Shaping a minibinder for the adapter protein ClpS

A methionine lies at the heart of this binding site, on a target helix where the starting binder's N-terminal loop and first helix converge. The target is the ATP-dependent Clp protease adapter protein ClpS from Rubellimicrobium, and the binder is a 66-residue miniprotein. All structures and outcomes here are computed, and none has been checked by experiment.

Target sequence: MTGQAHIMADRPGRDKDGGTGVKLETRTKTQRPPLYKVLILNDDYTPMEFVVHVLERFFGLSHAQAFDLMLTVHKKGLAVVGVYSYEIAETKVALVMDFAQRHQHPLQCTMEKECRPGAAP

Starting binder: IRISEEQEARYGSFKVLRLIRDRGMSLEEAVEEVREHFGIDPNSPRDFRLIERIIRYVRRELRRNQ

Backbone model:
Amino acid sequence: MTGQAHIMADRPGRDKDGGTGVKLETRTKTQRPPLYKVLILNDDYTPMEFVVHVLERFFGLSHAQAFDLMLTVHKKGLAVVGVYSYEIAETKVALVMDFAQRHQHPLQCTMEKECRPGAAP
Amino acid sequence: IRISEEQEARYGSFKVLRLIRDRGMSLEEAVEEVREHFGIDPNSPRDFRLIERIIRYVRRELRRNQ
Repeated sequence: MTGQAHIMADRPGRDKDGGTGVKLETRTKTQRPPLYKVLILNDDYTPMEFVVHVLERFFGLSHAQAFDLMLTVHKKGLAVVGVYSYEIAETKVALVMDFAQRHQHPLQCTMEKECRPGAAP
Repeated sequence: IRISEEQEARYGSFKVLRLIRDRGMSLEEAVEEVREHFGIDPNSPRDFRLIERIIRYVRRELRRNQ
């Protein structure tokens, strides 16, 4: 009967996520997830104190590290301020950009994939 | 970044001081390390002044801690 459709509650292969995972696992055993560099770019208008604050607050840098990176951005035009997974890097960029915009500073933050050398260790 | 030459030199001097105090570098060694680290151009008159100001700040600070 119609009520016996409860036997169909065992959906076929519903819990079979493994089929896709098996193929991906075979490929991923030779690769690691890529990491992303987060960068701060120089401009002529953002106060240095604001840049130092951003580095401390959003990237957890010490005073010394933040001043170092601020000067690196100033002298070299940009600096890598951290390396993260894609999702974390994207979040950090968005937080910094939003914070700078709310404080009316043109500070730019971006990300790019890190091309790791094939170092054996 | 909106920073004056005086501020630039003052904050550059913090790194020189850390290299001397924490790593035991001589003043000359620490200044060379900082020059390379920030890409300070010894042939630029502005960057030459920057280095001179950094050294002045460092020497002043070292005398105060003696």

That methionine is target M48. At the start, binder residues 1 to 3 form backbone hydrogen bonds with target N42, D43, T46 and M48, while binder helices 1 and 2 meet the target stretch from F67 to K76. Every swap is made in the binder, and each variant is compared with the baseline, the best design up to that point.

Problem: What does R2->I/Q7->E/K15->R do to the starting design?

Solution: Predicted affinity is higher, and this variant becomes the baseline. In the N-terminal loop, I2 keeps the backbone hydrogen bonds to target T46 and M48 and packs against Y45 and T46, where arginine lay against Y45 and P47. In helix 1, R15 preserves the lysine's salt bridge to target D68, while E7 brings a negative charge near target E49, which glutamine only grazed. A branched side chain may suit the extended loop, but no single swap can be credited.

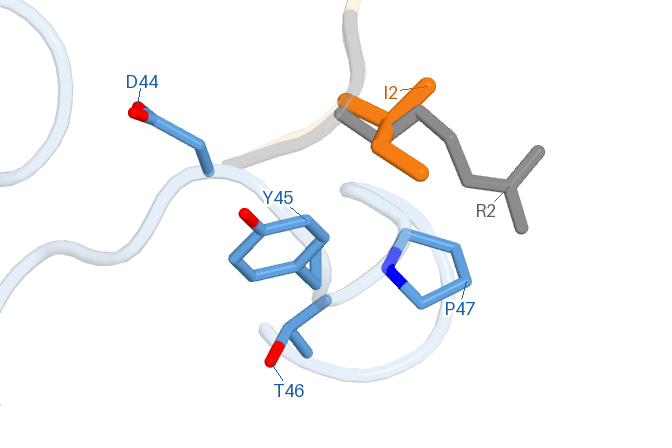
R2->I beside target D44, Y45, T46 and P47, with the old side chain gray, the new one orange and target residues blue. Throughout, dashed lines are the polar contacts of just the one model drawn; a bond that most other predictions lack is treated as absent in the text.

Problem: How does V34->A, in binder helix 2, fare?

Solution: It is predicted to be helpful and is carried forward. Neither valine nor alanine touches the target consistently, so the contacts do not explain the gain. Alanine favors helices more than valine does, which might help the binder's own fold.

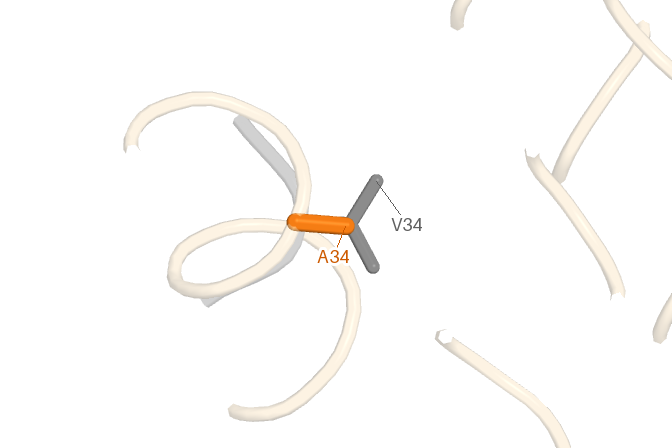
V34->A, with no target residue near enough to be drawn.

Problem: What comes of I2->V/E8->D/F38->L?

Solution: Predicted affinity is much lower, and the binder no longer has a reliable placement. In the baseline, I2 rests on target Y45 and T46, E8 in helix 1 lies against target L71 and H74 and pairs with K75, and F38 in helix 2 covers target D68, L71 and T72. Each swap keeps the general chemistry but shrinks the side chain, so lost reach is a plausible cause, though the blame cannot be divided.

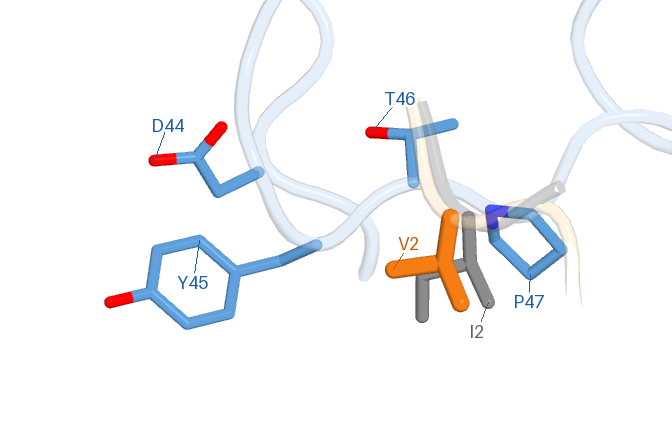
I2->V beside target D44, Y45, T46 and P47.

Problem: What happens with Y11->V in helix 1?

Solution: This swap is predicted to be very harmful. Tyrosine packs against target M48 and F67, and with valine the modelled complex becomes uncertain. Methionine sulfur and phenylalanine rings are good partners for an aromatic side chain, and valine is probably too short to span them.

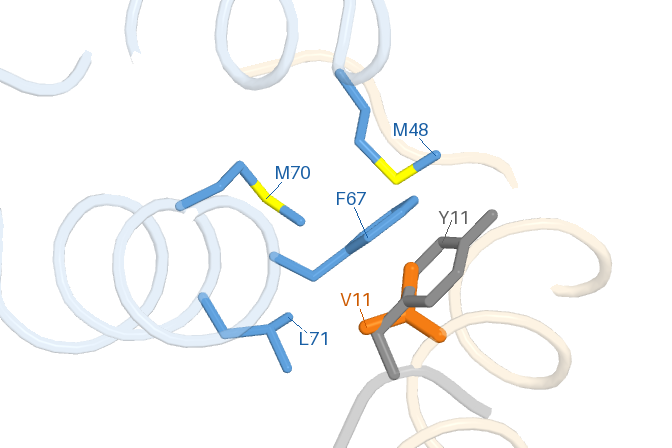
Y11->V among target M48, F67, M70 and L71.

Problem: How does I2->F/R15->I/R18->G compare with the baseline?

Solution: Predicted affinity falls sharply, with no dependable binding arrangement. In the baseline, R15 and R18 of helix 1 both form salt bridges with target D68, which neither replacement can do. Glycine may also loosen the helix, and phenylalanine may fit poorly where I2 meets target Y45 and T46. Any of these could contribute.

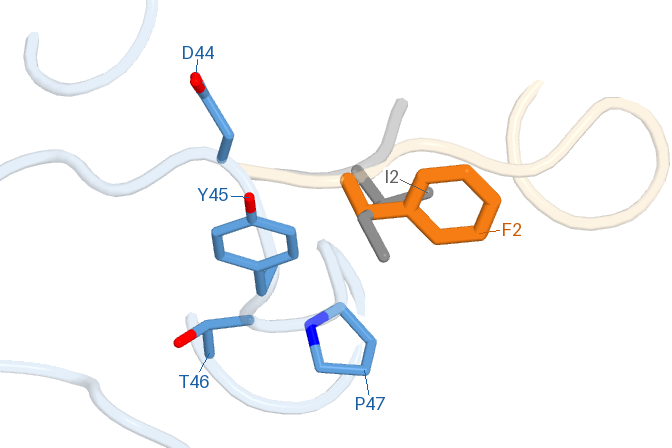
I2->F beside target D44, Y45, T46 and P47.

Problem: What is the effect of F14->W in helix 1?

Solution: Predicted affinity rises, and W14 joins the baseline. Phenylalanine makes no lasting contact with the target, whereas tryptophan packs against target H63 and F67. The larger ring system apparently reaches an aromatic patch that the smaller one misses. Elsewhere, binder E8 gains a hydrogen bond to target H74, binder H37 gains one to target T72, and binder F38 now touches target K75.

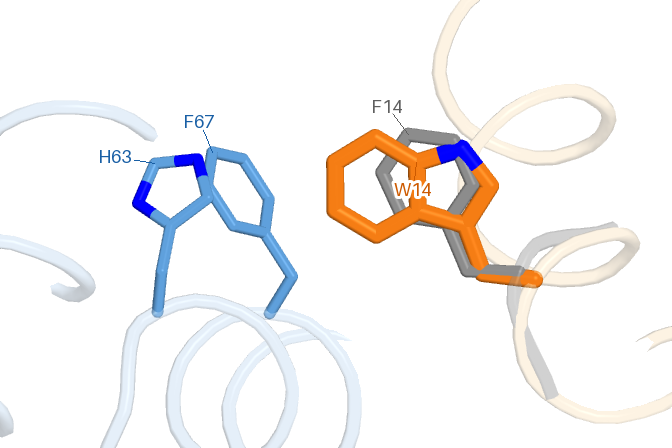
F14->W next to target H63 and F67.

Problem: And what of F38->W in helix 2?

Solution: It is predicted to be strongly harmful. Tryptophan retains the packing on target L71, T72 and K75 and adds a hydrogen bond to T72, but gives up contact with D68. The hydrogen bonds from binder E8 to target H74 and from binder H37 to target D68 also disappear. In a spot that phenylalanine already fills, extra bulk seems to disturb the neighbors.

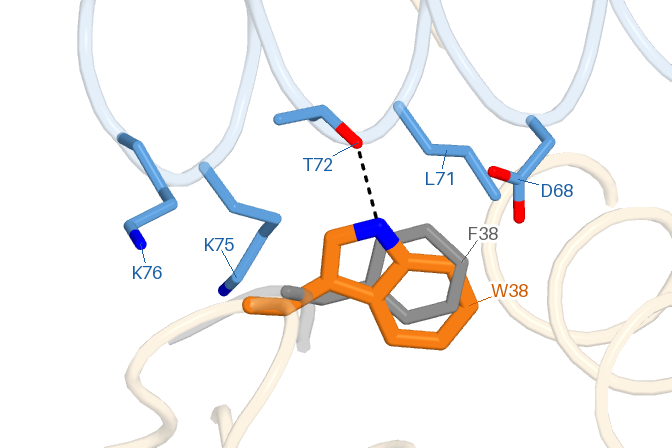
F38->W among target D68, L71, T72, K75 and K76.

Problem: How does the N-terminal loop respond to I3->M?

Solution: Predicted affinity drops steeply, and the binder's position becomes unclear. Isoleucine packs against target M48, M70 and H74. Methionine is also hydrophobic but is unbranched and more flexible, which suggests that shape matters here as well as greasiness.

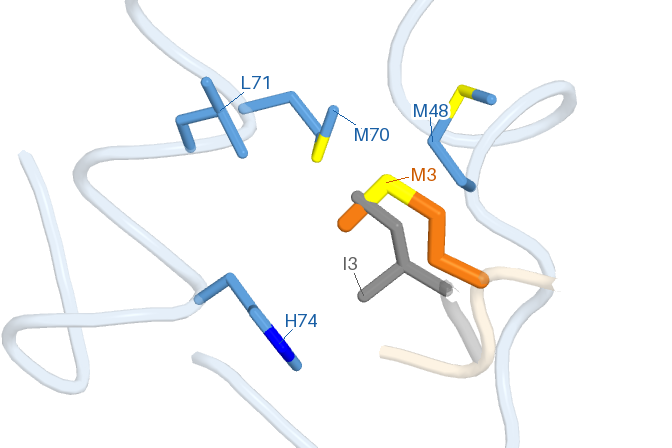
I3->M among target M48, M70, L71 and H74.

Problem: What follows from H37->R in helix 2?

Solution: The swap is predicted to do major harm, leaving no trustworthy model of the complex. Histidine hydrogen bonds to target D68 and T72 and has a backbone hydrogen bond with target K76. Arginine could in principle pair with D68, but it may be too long for this arrangement, and it would add positive charge near K76.

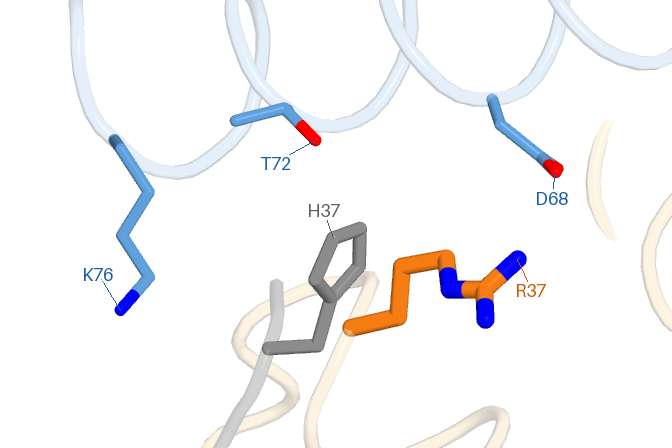
H37->R near target D68, T72 and K76.

Problem: What does E36->V, also in helix 2, change?

Solution: It is predicted to be harmless, but it brings no clear gain and is not kept. Glutamate and valine both only brush target K76, so the charge here appears to matter little. Binder F38 loses its contact with target K75 at no evident cost.

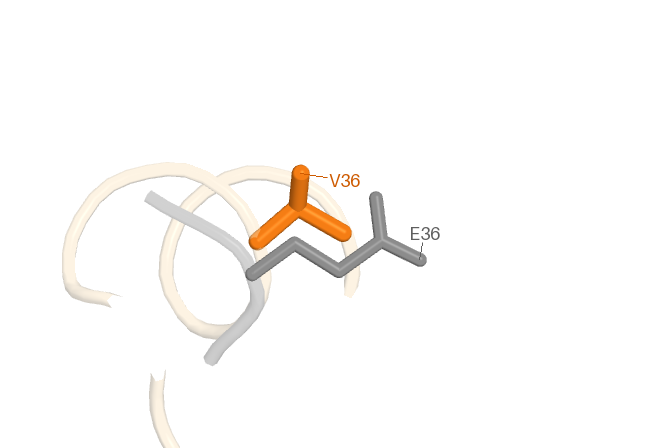
E36->V, with no target residue within drawing range.

Problem: What is the result of I3->K?

Solution: Predicted affinity is far lower, and no convincing complex emerges. Lysine would place a charge where isoleucine sits against target M48, M70 and H74, a largely nonpolar surface. Like methionine, it also lacks the branching that this position seems to prefer.

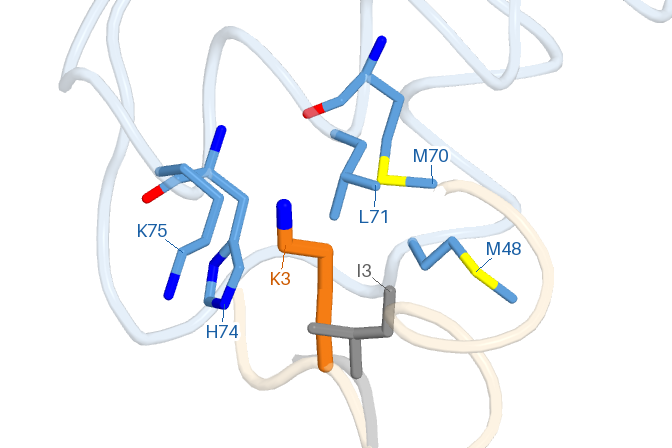
I3->K overlaid on the baseline's pose, near target M48, M70, L71, H74 and K75.

Problem: Where does R15->Y/R18->Q/L50->D lead?

Solution: It leads to much lower predicted affinity and an unresolved placement. Tyrosine and glutamine cannot reproduce the arginines' salt bridges to target D68. L50, in binder helix 3, only skims target K75, but an aspartate there might unsettle the binder's fold. This variant and the earlier one lacking both arginines point toward D68 needing positive partners, although both carry other changes.

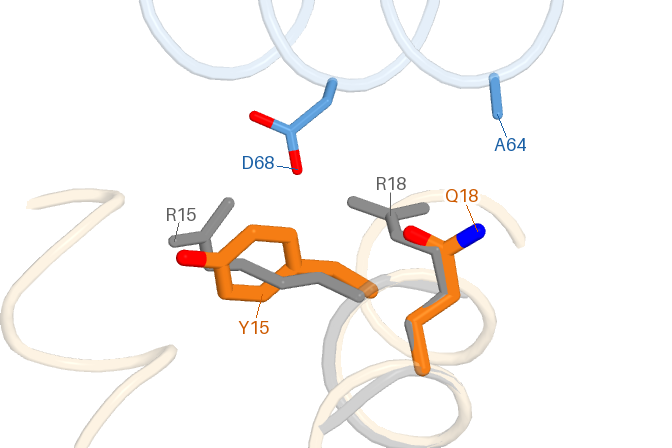
R15->Y and R18->Q overlaid on the baseline's pose, near target A64 and D68.

Problem: How does I1->V/W14->Y/G39->I turn out?

Solution: The combination is predicted to be severely harmful, and the binder's location is left in doubt. I1 nestles among target M48, V51, M70, V73 and H74, a space that valine would fill less completely. Tyrosine may not reach target H63 and F67 as W14 does. G39, in the loop after helix 2, scarcely meets target K76 but may allow a turn that isoleucine resists. These effects cannot be separated.

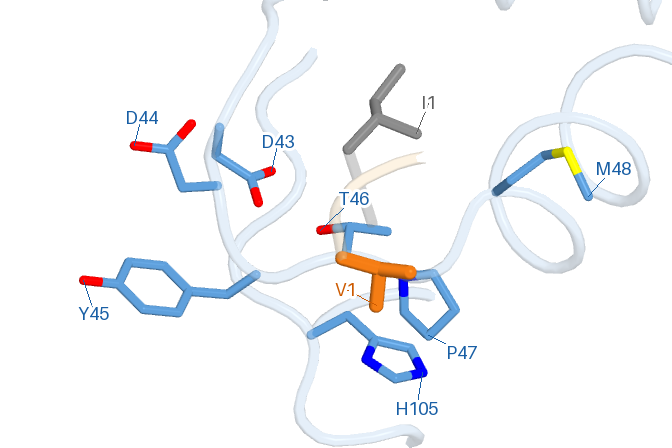
I1->V overlaid on the baseline's pose, near target D43, D44, Y45, T46, P47, M48 and H105.

Problem: What does E8->D/E36->Q/I40->Y do?

Solution: Predicted affinity is greatly reduced, with no settled binding mode. E8 packs on target L71 and H74, hydrogen bonds to H74 and forms a salt bridge with K75, and the shorter aspartate may not manage all of this. Binder E36 and the loop residue I40 have only glancing contact with target K76 and K75, respectively. That makes E8->D a reasonable suspect, but it is never tested alone.

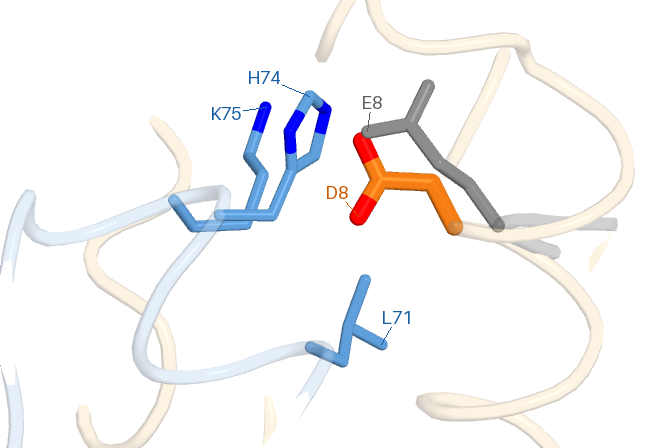
E8->D overlaid on the baseline's pose, near target L71, H74 and K75.

Problem: What is the outcome of I2->P/I3->L/F38->Y?

Solution: Together they are predicted to be very harmful, and the binder cannot be placed with any assurance. Proline lacks the backbone NH, so it would probably disrupt position 2's hydrogen bonding with target T46 and M48. Leucine shifts the branch point where I3 meets target M48, M70 and H74, and tyrosine adds a hydroxyl where F38 meets target D68, L71, T72 and K75. The share of each is unknown.

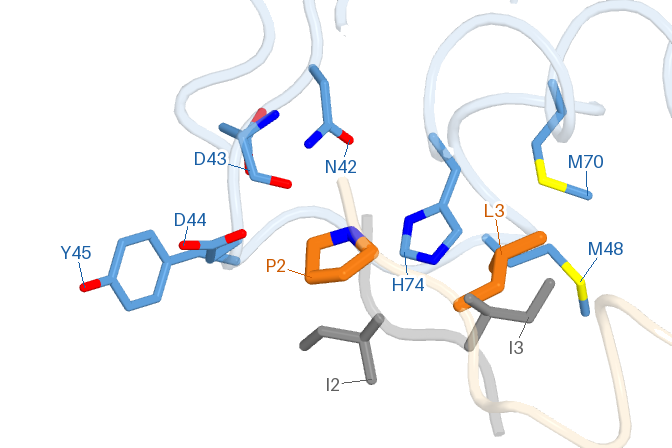
I2->P and I3->L overlaid on the baseline's pose, near target N42, D43, D44, Y45, M48, M70 and H74.

Problem: What happens when the only swap is I1->K?

Solution: Predicted affinity plunges, and the model offers no credible complex. The backbone of I1 hydrogen bonds to target N42 and D43, while its side chain sits among target M48, V51, M70, V73 and H74. Lysine has the same backbone, so the likely trouble is fitting a long, charged side chain into that hydrophobic pocket.

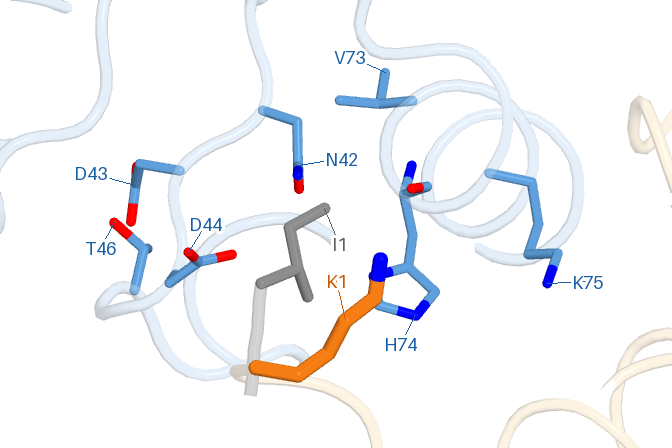
I1->K overlaid on the baseline's pose, near target N42, D43, D44, T46, V73, H74 and K75.

Problem: How does I1->V/Y11->H/E36->W fare?

Solution: Predicted affinity is far below the baseline's, and the binding geometry is uncertain. Valine would leave room in the pocket around I1, and histidine offers target M48 and F67 a smaller, more polar ring than Y11 does. Tryptophan adds bulk where E36 hardly reaches target K76. The first two swaps alter closer contacts and seem the likelier causes, but neither is isolated.

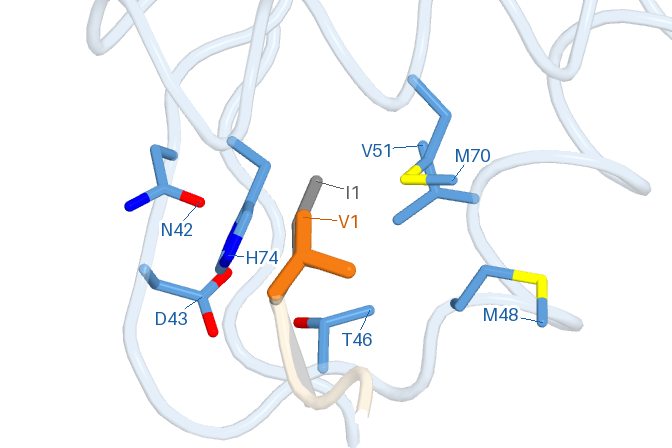
I1->V among target N42, D43, T46, M48, V51, M70 and H74.

Problem: What does W14->P do in helix 1?

Solution: It is predicted to be harmful, though less so than the other setbacks. The packing on target H63 and F67 vanishes, as does the contact between binder F38 and target K75. Proline may also strain the helix. Since neither it nor phenylalanine holds on to the target from this position, tryptophan's reach looks like the useful feature.

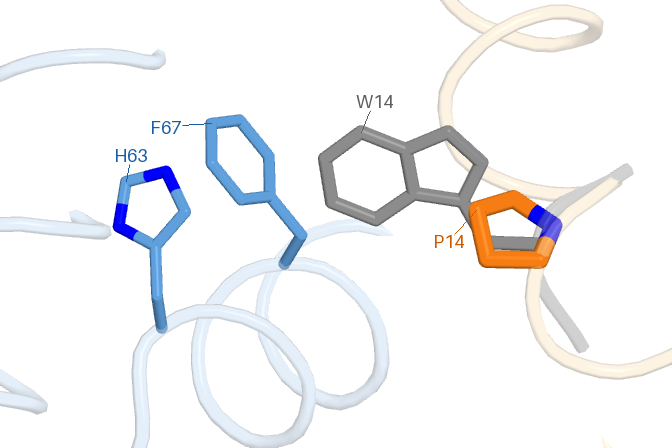
W14->P next to target H63 and F67.

The best design overall carries R2->I/Q7->E/F14->W/K15->R/V34->A. Its predicted affinity is much higher than that of the starting binder, and its interface is modelled with confidence.

Final binder: IIISEEEEARYGSWRVLRLIRDRGMSLEEAVEEAREHFGIDPNSPRDFRLIERIIRYVRRELRRNQ

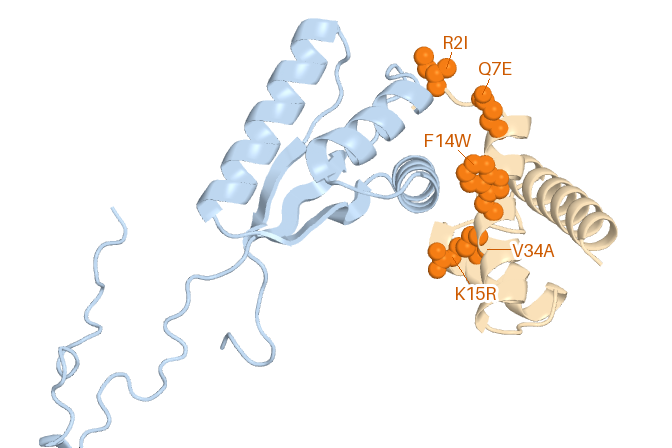
The whole final complex, with the target pale blue, the binder pale orange and the side chains that differ from the start as orange spheres.

For this target, the predictions favor an N-terminal loop that hydrogen bonds through its backbone to target N42, D43, T46 and M48, with branched hydrophobic side chains at binder positions 1 and 3 against target M48, M70 and H74. Isoleucine suits both, and also serves at position 2, on less direct evidence. In helix 1 they favor tyrosine at 11 against target M48 and F67, and tryptophan at 14 to reach target H63 and F67. In helix 2 they favor histidine at 37 for hydrogen bonds to target D68 and T72, and phenylalanine at 38 over target L71 and T72.

Variants with several swaps suggest keeping arginines at binder 15 and 18 for target D68, and glutamate at 8 for target H74 and K75. Alanine is preferred to valine at 34, away from the interface, and position 36 tolerates valine. The predictions argue against lysine at 1 or 3, methionine at 3, a small side chain at 11, proline at 14, and the added bulk of arginine at 37 or tryptophan at 38.